The patch a nanobody has to grip on the gamma-glutamylcyclotransferase AIG2-like domain-containing protein is chemically mixed. Arginines crowd it with positive charge, tyrosines offer broad aromatic faces, and a few glutamates sit among them. A binder must therefore pair charge, fill greasy spots and satisfy hydrogen bonds within one small footprint. The structures and binding outcomes described here all come from computation; nothing has been measured in the laboratory.

The target chain reads: MARRTGKKATQERLYIAYGSNLNLPQMERRCPTAKVVGSSEIKNYELLFRGVATVEPKEGASVPVLLWKIEALDEAALDRYEGWPHLYRKEMMDVELEGKRISAMVYVMNDVRFLGMPSESYYKVIEEGYQTAGFDTAVLEHALERTEEMMKQEESQYQQQRFHDLDGFHL

The starting nanobody, numbered sequentially along its chain, reads: EVKLVESGGGLVQPGGSLRLSCAASGSLSSLDIVGWYRQTPGKQRDLVADINSADSILYGDSVKGRFTISRDNTKNTVYLQMNSLKPEDTAVYYCYGNRYGGPDYWGQGTQVTVSS

Modelled complex:
């Protein structure tokens, strides 16, 4: 098989960051060859915390993001920091950048943790990234509120399930 | 709340060896990744080696085959054995820890100088 472009591919791909990897100093240490390509949003997702950041489907919502151009060694480093594949899985999502639809990789948390508020130091890392990128920090405040609301819903549903499990037991 | 303290740095001749130790004041097993970075003046900190909770190890390209990372969770200690040292290995070496998605933890650093 003849390849017309005999170029040996450096394995590059586009990566969507919505959490602590918005923090430029942190990314420079973790992924020294990664470069910011621009900012965008992932539509119909909301930002939530399960101790650390994730995104989950929510019609009408959006999450501001940075797009990174990463090399294979950068992706290997990210896989380690994200605990892939057990904590986070990889998905491909479409975002718009300069009027073009771009498909890029994003880490999304597996269903392995309860909702939980982030530590203050972790939250500050993300907040710093928002400020540097020019993102509206109200999105972060809303994500904290949503997380807290959904924690109450999860607790209530768990208690109702325990009640149903016990209800048919010794009557 | 984990504090990291390095030891074992010093002056060594080219081709020599040093062993760095990093003691954790909290539980080392509470960190998902532990390891070592190094920094020379005017540069960013570079990964030297790390080891995750599943004992998967990653080395920087310039140290592969010469350096060995290990950990002992019962002693709350991570080690870096540095062999065949070169002048280019001269740096401040920082112990490093991380929980997935959480903040980085850093030691204060220990100087390693490789010079004849």
């Amino acid at each position: 098989m003849a390849r017309r472009t005999g170029k040996k591919a450096t394995q590059e791909r586009l990566y969507i960051a919505y959490g602590s990897n918005l923090n430029l100093p942190q990314m420079e240490r973790r992924c020294p060859t990664a470069k910011v390509v621009g900012s965008s949003e992932i539509k119909n997702y909301e930002l939530l915390f399960r101790g650390v950041a994730t995104v989950e489907p929510k019609e009408g919502a959006s999450v501001p993001v940075l797009l990174w151009k990463i090399e294979a060694l950068d992706e290997a480093a990210l896989d380690r920091y994200e605990g892939w594949p057990h904590l986070y899985r990889k998905e491909m999502m479409d975002v718009e950048l300069e009027g073009k639809r771009i498909s890029a990789m994003v880490y999304v948390m597996n269903d392995v943790r309860f909702l939980g508020m982030p530590s203050e130091s972790y939250y500050k890392v993300i907040e710093e990234g928002y400020q540097t990128a020019g993102f509206d920090t109200a999105v972060l405040e809303h994500a904290l509120e949503r997380t807290e609301e959904m924690m109450k819903q999860e607790e209530s549903q768990y208690q109702q399930q325990r009640f149903h499990d016990l209800d048919g037991f010794h009557l | 709340e984990v504090k990291l303290v390095e030891s074992g740095g010093g002056l060594v001749q080219p081709g020599g060896s040093l062993r760095l130790s990093c003691a954790a004041s909290g539980s080392l097993s509470s960190l998902d990744i532990v390891g070592w970075y190094r920094q020379t003046p005017g540069k960013q900190r570079d990964l030297v080696a790390d080891i995750n909770s599943a004992d998967s190890i990653l080395y920087g390209d310039s140290v592969k085959g010469r350096f060995t990372i290990s950990r002992d969770n019962t002693k709350n200690t991570v080690y870096l054995q540095m062999n065949s040292l070169k002048p280019e290995d001269t740096a401040v070496y920082y112990c490093y820890g991380n929980r997935y998605g959480g903040p980085d933890y850093w030691g204060q650093g220990t100087q390693v100088t490789v010079s004849s």

In the starting model, binder D50 and S56 in CDR2 hold target R80, the first by a salt bridge and the second by hydrogen bonds, while L58 lies against the same arginine. In CDR3, Y96 and Y100 cover target Y81, and Y100 extends over E82, G83 and L87. D104 forms salt bridges with target R29 and R30. I33 in CDR1 touches R80 and Y81. From the framework, Q44 bonds to E28, Y37 to Y81, and W106 rests on R29. This is the first baseline.

The first round combines S56G, P103G and D104Q. S56 hydrogen-bonds to target R80 through both backbone and side chain, P103 lightly grazes S121 and Y122, and D104 pairs with R29 and R30. Predicted affinity is far lower, so the baseline stands. The model gives no reliable placement for the new residues. Glutamine is polar but uncharged, so losing the salt bridges probably hurts, though the three mutations can't be separated.

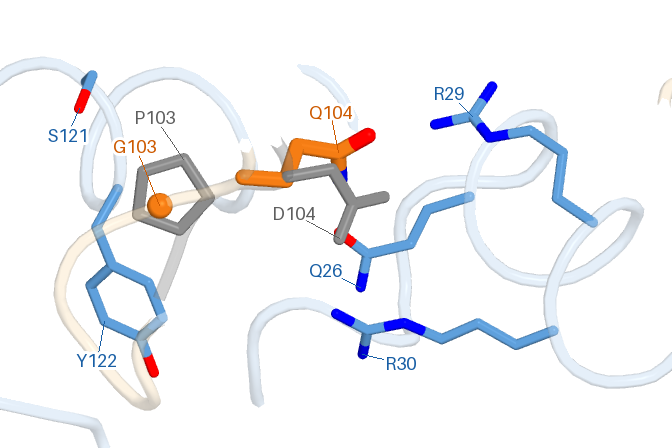
D104Q and P103G laid onto the earlier design's pose, with target Q26, R29, R30, S121 and Y122; the old side chains are gray, the new ones orange and the target's residues blue. The close-ups each come from a single predicted structure, whose polar contacts are dashed; some don't hold up in repeat predictions, and the text doesn't count them.

Next comes G102L, alone. G102 sits in CDR3 and makes only slight contact with target R30, V52 and Y122. The variant scores far below the baseline, which is kept. Its contacts can't be read with confidence, but leucine's added bulk may not fit where glycine lies so close to the target.

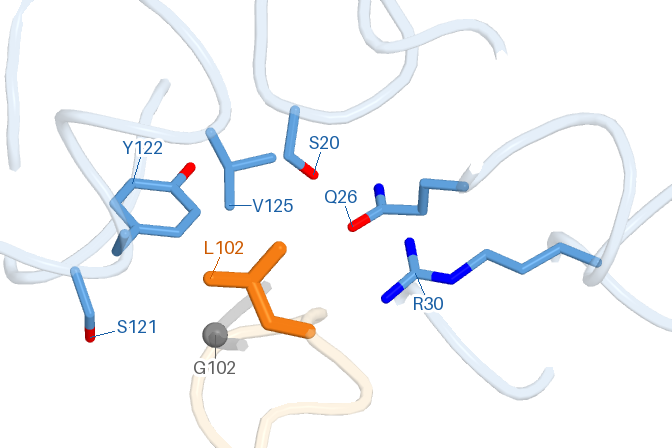
G102L laid onto the earlier design's pose, with target S20, Q26, R30, S121, Y122 and V125.

N52Q and R99K are tried together. N52, in CDR2, has a marginal contact with target R80; R99, in CDR3, has no lasting one. The pair ranks lower than the baseline and is dropped. The new contacts are unresolved, and since both mutations preserve the general character of the side chain, the model offers no clear explanation.

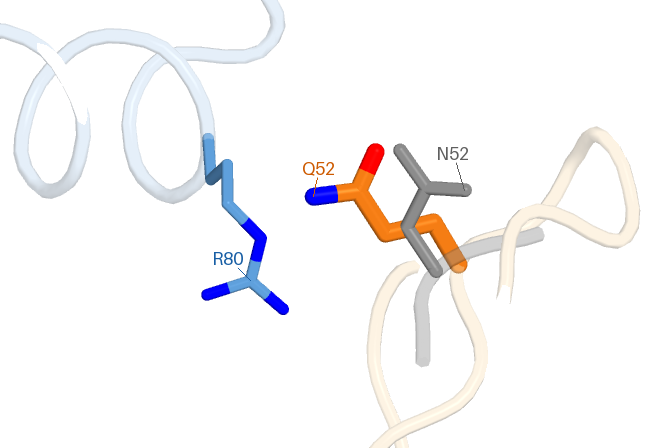
N52Q, with target R80.

Another round joins L58V, Y96D and Y100G. L58 rests on target R80, Y96 on Y81, and Y100 on Y81, E82, G83 and L87. Together they are predicted to destabilize the complex, and the baseline carries on. No dependable pose emerges. The likeliest cost is the loss of two aromatic rings from a tyrosine-rich surface, although L58V may contribute.

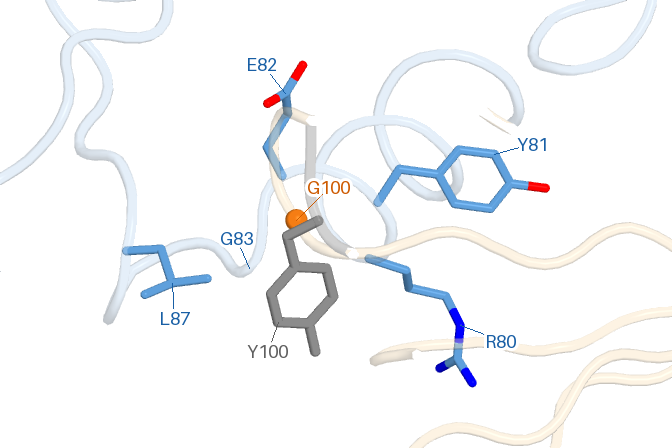
Y100G, with target R80, Y81, E82, G83 and L87.

S56L tests one CDR2 position by itself, replacing the serine that hydrogen-bonds to target R80 through backbone and side chain. It scores below the baseline and goes no further. The leucine's position is uncertain, but its side chain can't hydrogen-bond, which plausibly leaves R80 less well satisfied.

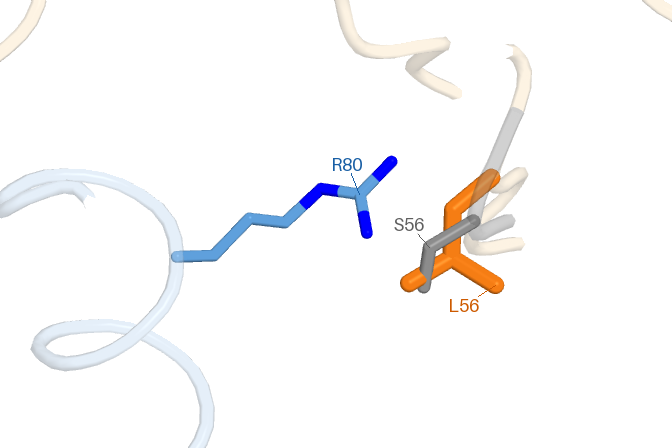
S56L, with target R80.

I33L and Y100R come as a pair. I33 touches target R80 and Y81 from CDR1, and Y100 covers Y81, E82, G83 and L87 from CDR3. Predicted affinity drops steeply, and the baseline is unchanged. The interface can't be modelled with confidence. I33L is a mild swap, so the missing aromatic ring at 100 is the more likely problem, but that remains an inference.

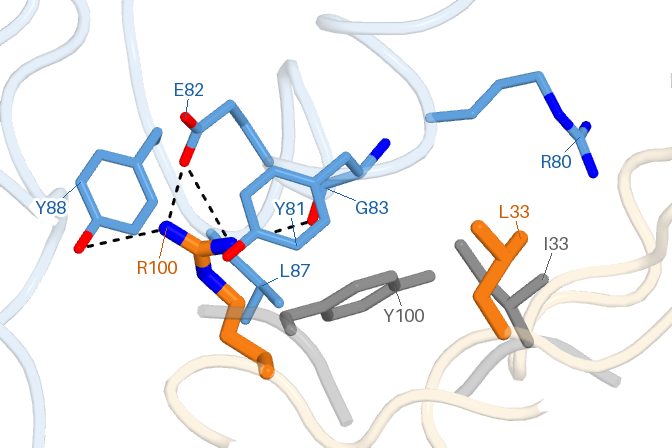
Y100R and I33L, with target R80, Y81, E82, G83, L87 and Y88.

Position 52 returns with N52L alone, where the asparagine has only a light contact with target R80. The mutant ranks far lower, leaving the baseline in place. How the leucine sits is unclear. A side chain with no polar group probably suits the surroundings of a charged arginine poorly.

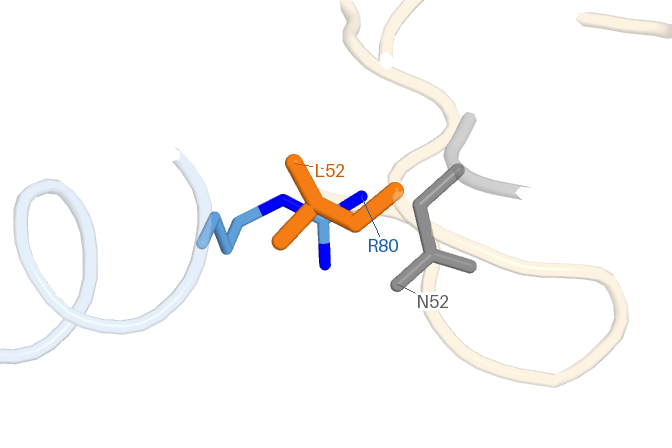
N52L laid onto the earlier design's pose, with target R80.

S56R, I57P and G101E form the next set. S56 hydrogen-bonds to target R80, I57 brushes the same residue, and G101 in CDR3 lies lightly against S20, V52, Y81 and Y122. The triple mutant is predicted to destabilize the complex severely and is set aside. Its contacts are not trustworthy. Arginine at 56 would put like charge near R80, one plausible fault among three changes.

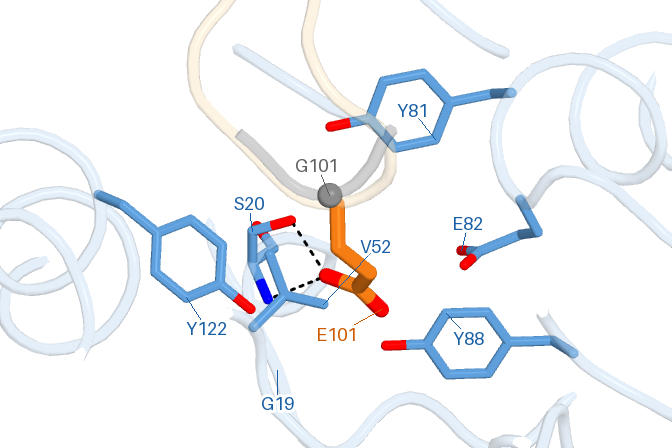
G101E, with target G19, S20, V52, Y81, E82, Y88 and Y122.

D32N, Y100L and P103F are then combined. D32 in CDR1 has no stable target contact, Y100 covers Y81, E82, G83 and L87, and P103 slightly touches S121 and Y122. The variant scores far below the baseline, which persists. No firm pose shows where the new side chains go. Leucine keeps the greasy character at 100 but loses the aromatic ring, a possible cause that this round can't isolate.

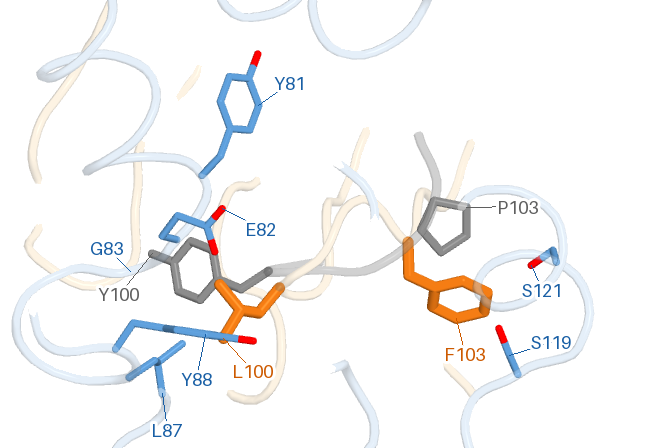
Y100L and P103F, with target Y81, E82, G83, L87, Y88, S119 and S121.

N52Q reappears beside S56E and D104Y. N52 touches target R80 lightly, S56 hydrogen-bonds to it, and D104 holds R29 and R30 by salt bridges. Predicted affinity is much lower, so the baseline remains. The model doesn't settle the new contacts. Tyrosine carries no negative charge to pair with the two arginines, which probably counts against D104Y, but the share of each mutation is unknown.

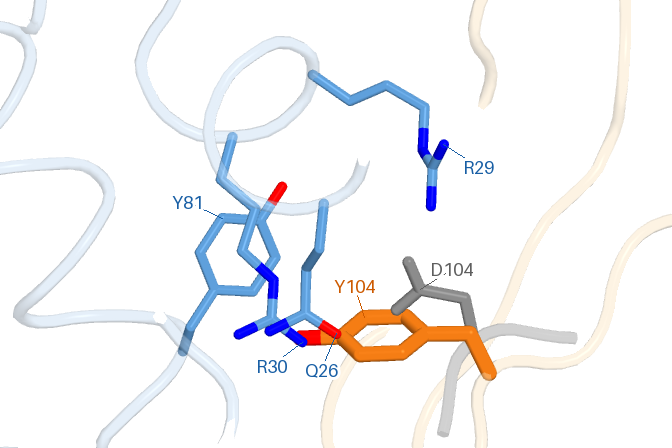
D104Y laid onto the earlier design's pose, with target Q26, R29, R30 and Y81.

Now N52Q is paired with I33T. I33 lies against target R80 and Y81, while N52 has its slight contact with R80. This double mutant ranks higher than the baseline and becomes the new one. Q52 now lies along R80, and its side chain hydrogen-bonds to that residue's backbone; T33 keeps only a faint touch on R80. Elsewhere, N98 gains contact with Y81, and the backbones of G101 and G102 hydrogen-bond to it. Glutamine's longer polar side chain may explain the better hold on R80, but the gain belongs to the pair.

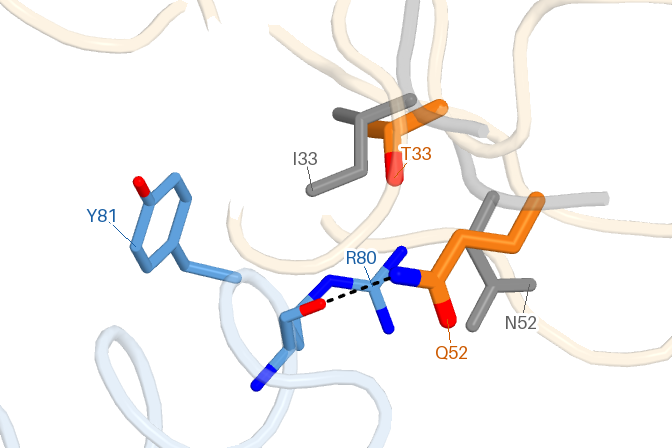
I33T and N52Q, with target R80 and Y81.

On this baseline, T33V, D50T and L58S are introduced together. T33 only skims target R80, D50 forms a salt bridge with it, and L58 rests on it. The combination is predicted to weaken binding greatly, and the baseline holds. Its pose is unreliable. Threonine can't replace aspartate's charge, so the lost salt bridge is a reasonable suspect.

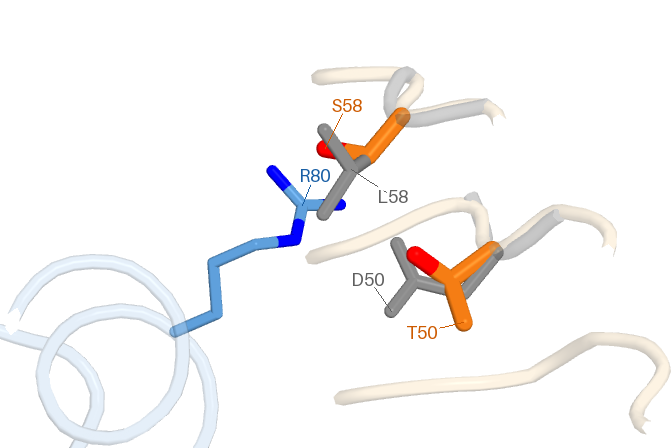
D50T and L58S laid onto the earlier design's pose, with target R80.

Q52N and G101P follow. Q52 contacts target R80 and hydrogen-bonds to its backbone, while G101 uses its own backbone to bond with Y81 and Y122. The pair scores far below the baseline and is rejected. The resulting contacts are undetermined. Proline lacks the backbone N-H that glycine has and is more rigid, which may disturb this stretch of CDR3; the shorter side chain at 52 may also matter.

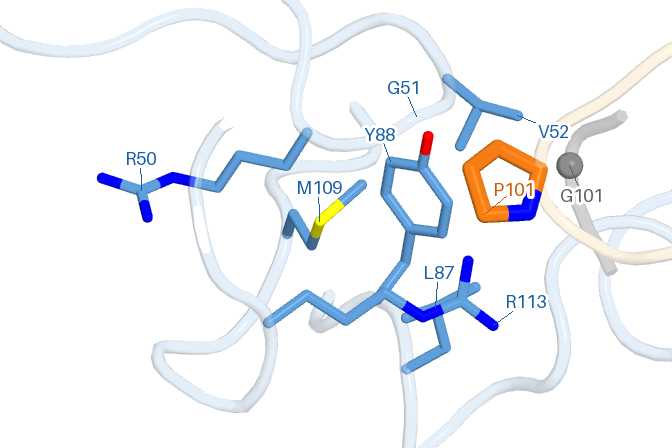
G101P laid onto the earlier design's pose, with target R50, G51, V52, L87, Y88, M109 and R113.

D50Y is tested by itself, at the CDR2 aspartate whose salt bridge holds target R80. Predicted affinity falls sharply, and the baseline is retained. There is no dependable view of the tyrosine's contacts, but the negative charge facing R80 is gone, which fits the result.

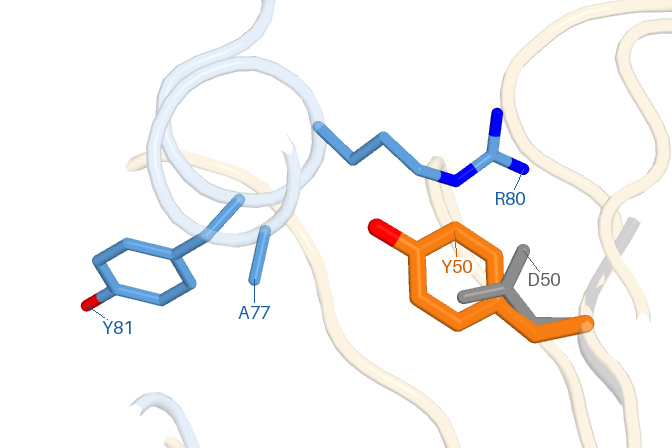
D50Y laid onto the earlier design's pose, with target A77, R80 and Y81.

L28I, Y100F and G101N are next. L28 in CDR1 has no steady contact, Y100 now lies on target E82 and G83, and the backbone of G101 bonds to Y81 and Y122. The triple mutant scores above the baseline and replaces it. F100 covers E82, G83 and L87. N101 touches V52, Y81 and Y88, keeps backbone bonds to Y81, and adds side-chain hydrogen bonds to E82 and Y122. I28 still touches nothing steadily. The new polar bonds at 101 probably help, but the credit can't be divided.

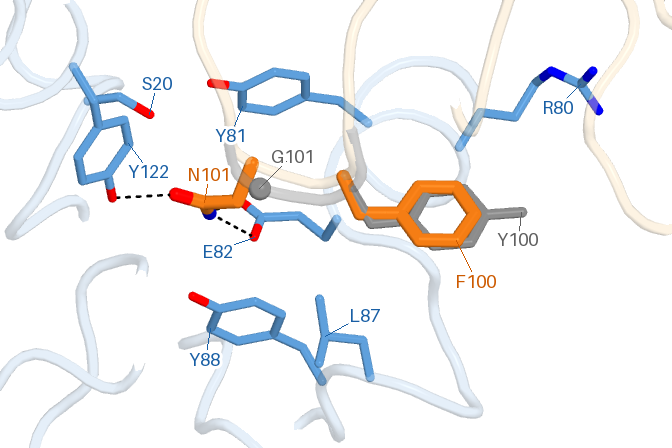
G101N and Y100F, with target S20, R80, Y81, E82, L87, Y88 and Y122.

P103F, seen before in a different combination, is now made alone on the new baseline, where P103 lies against target Y122. It is predicted to stabilize the complex and is carried forward. F103 reaches S121, Y122 and V125, and the backbone of N101 gains a hydrogen bond to Y122. A larger aromatic surface beside a tyrosine and a valine plausibly accounts for the gain.

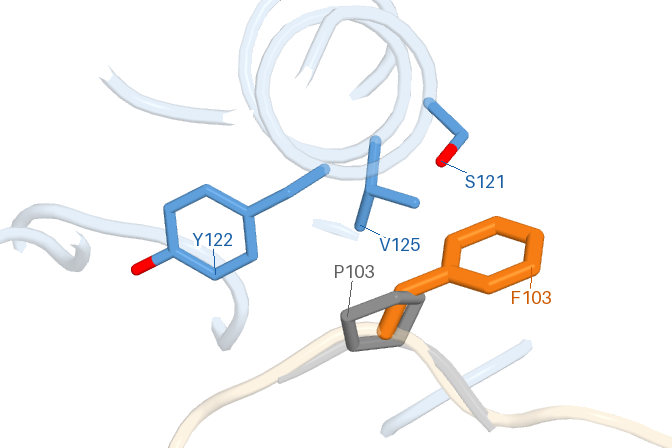
P103F, with target S121, Y122 and V125.

Q52H, N101M and G102V are tried together against that design. Q52 holds target R80, N101 contacts V52, Y81 and Y88 and hydrogen-bonds to Y81, E82 and Y122, and the G102 backbone bonds to Y81. The variant ranks far lower, so the baseline stays. Its contacts can't be assigned. Methionine can't reproduce asparagine's side-chain hydrogen bonds, a likely but unisolated part of the loss.

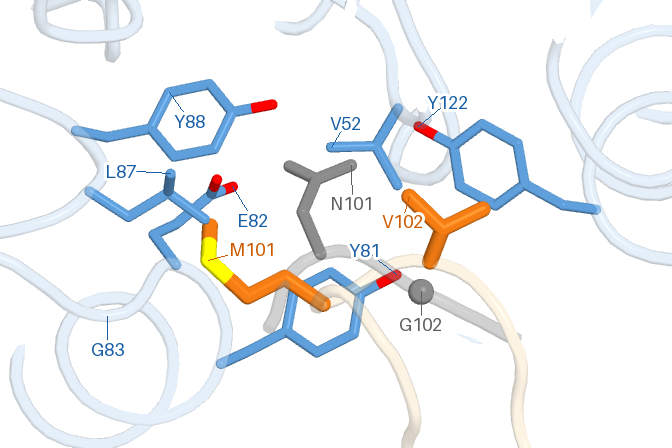
N101M and G102V laid onto the earlier design's pose, with target V52, Y81, E82, G83, L87, Y88 and Y122.

The best design overall is therefore the one with P103F added, carrying L28I, I33T, N52Q, Y100F, G101N and P103F relative to the start, and its predicted affinity is far higher than the starting nanobody's: EVKLVESGGGLVQPGGSLRLSCAASGSISSLDTVGWYRQTPGKQRDLVADIQSADSILYGDSVKGRFTISRDNTKNTVYLQMNSLKPEDTAVYYCYGNRFNGFDYWGQGTQVTVSS

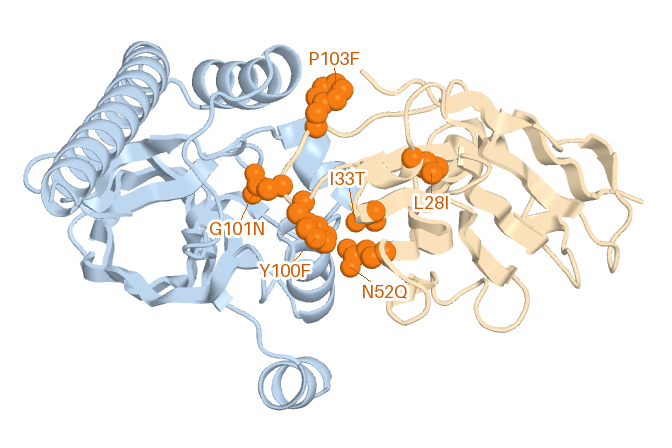
The whole final complex, with the target pale blue, the binder pale orange and the side chains that differ from the start shown as orange spheres.

For this target, the predictions favor a CDR2 that surrounds target R80 with complementary chemistry. Position 50 wants a negative charge: D50Y fails alone. Position 56 favors a small hydroxyl side chain, with S56L failing alone and glycine, arginine and glutamate failing in combinations. At 52, glutamine works alongside I33T but not in its two earlier combinations, so its value may depend on its partners; leucine there is disfavored. L58 is best left alone, though its replacements were never tested singly.

In CDR3, position 100 appears to need an aromatic ring against E82, G83 and L87, since glycine, arginine and leucine all appear only in losing sets. Asparagine at 101 serves the polar and tyrosine-rich pocket well in the model, while glutamate, proline and methionine accompany losses. Position 102 should stay glycine, as bulk is costly there. Phenylalanine at 103 suits Y122 and V125 in the improved background, despite an earlier losing combination. An acid at 104 is the sensible partner for R30, and the framework contacts of Q44 with E28 and W106 with R29 are worth preserving. Above all, the predictions advise against giving up negative charge opposite the arginines or crowding the glycine at 102.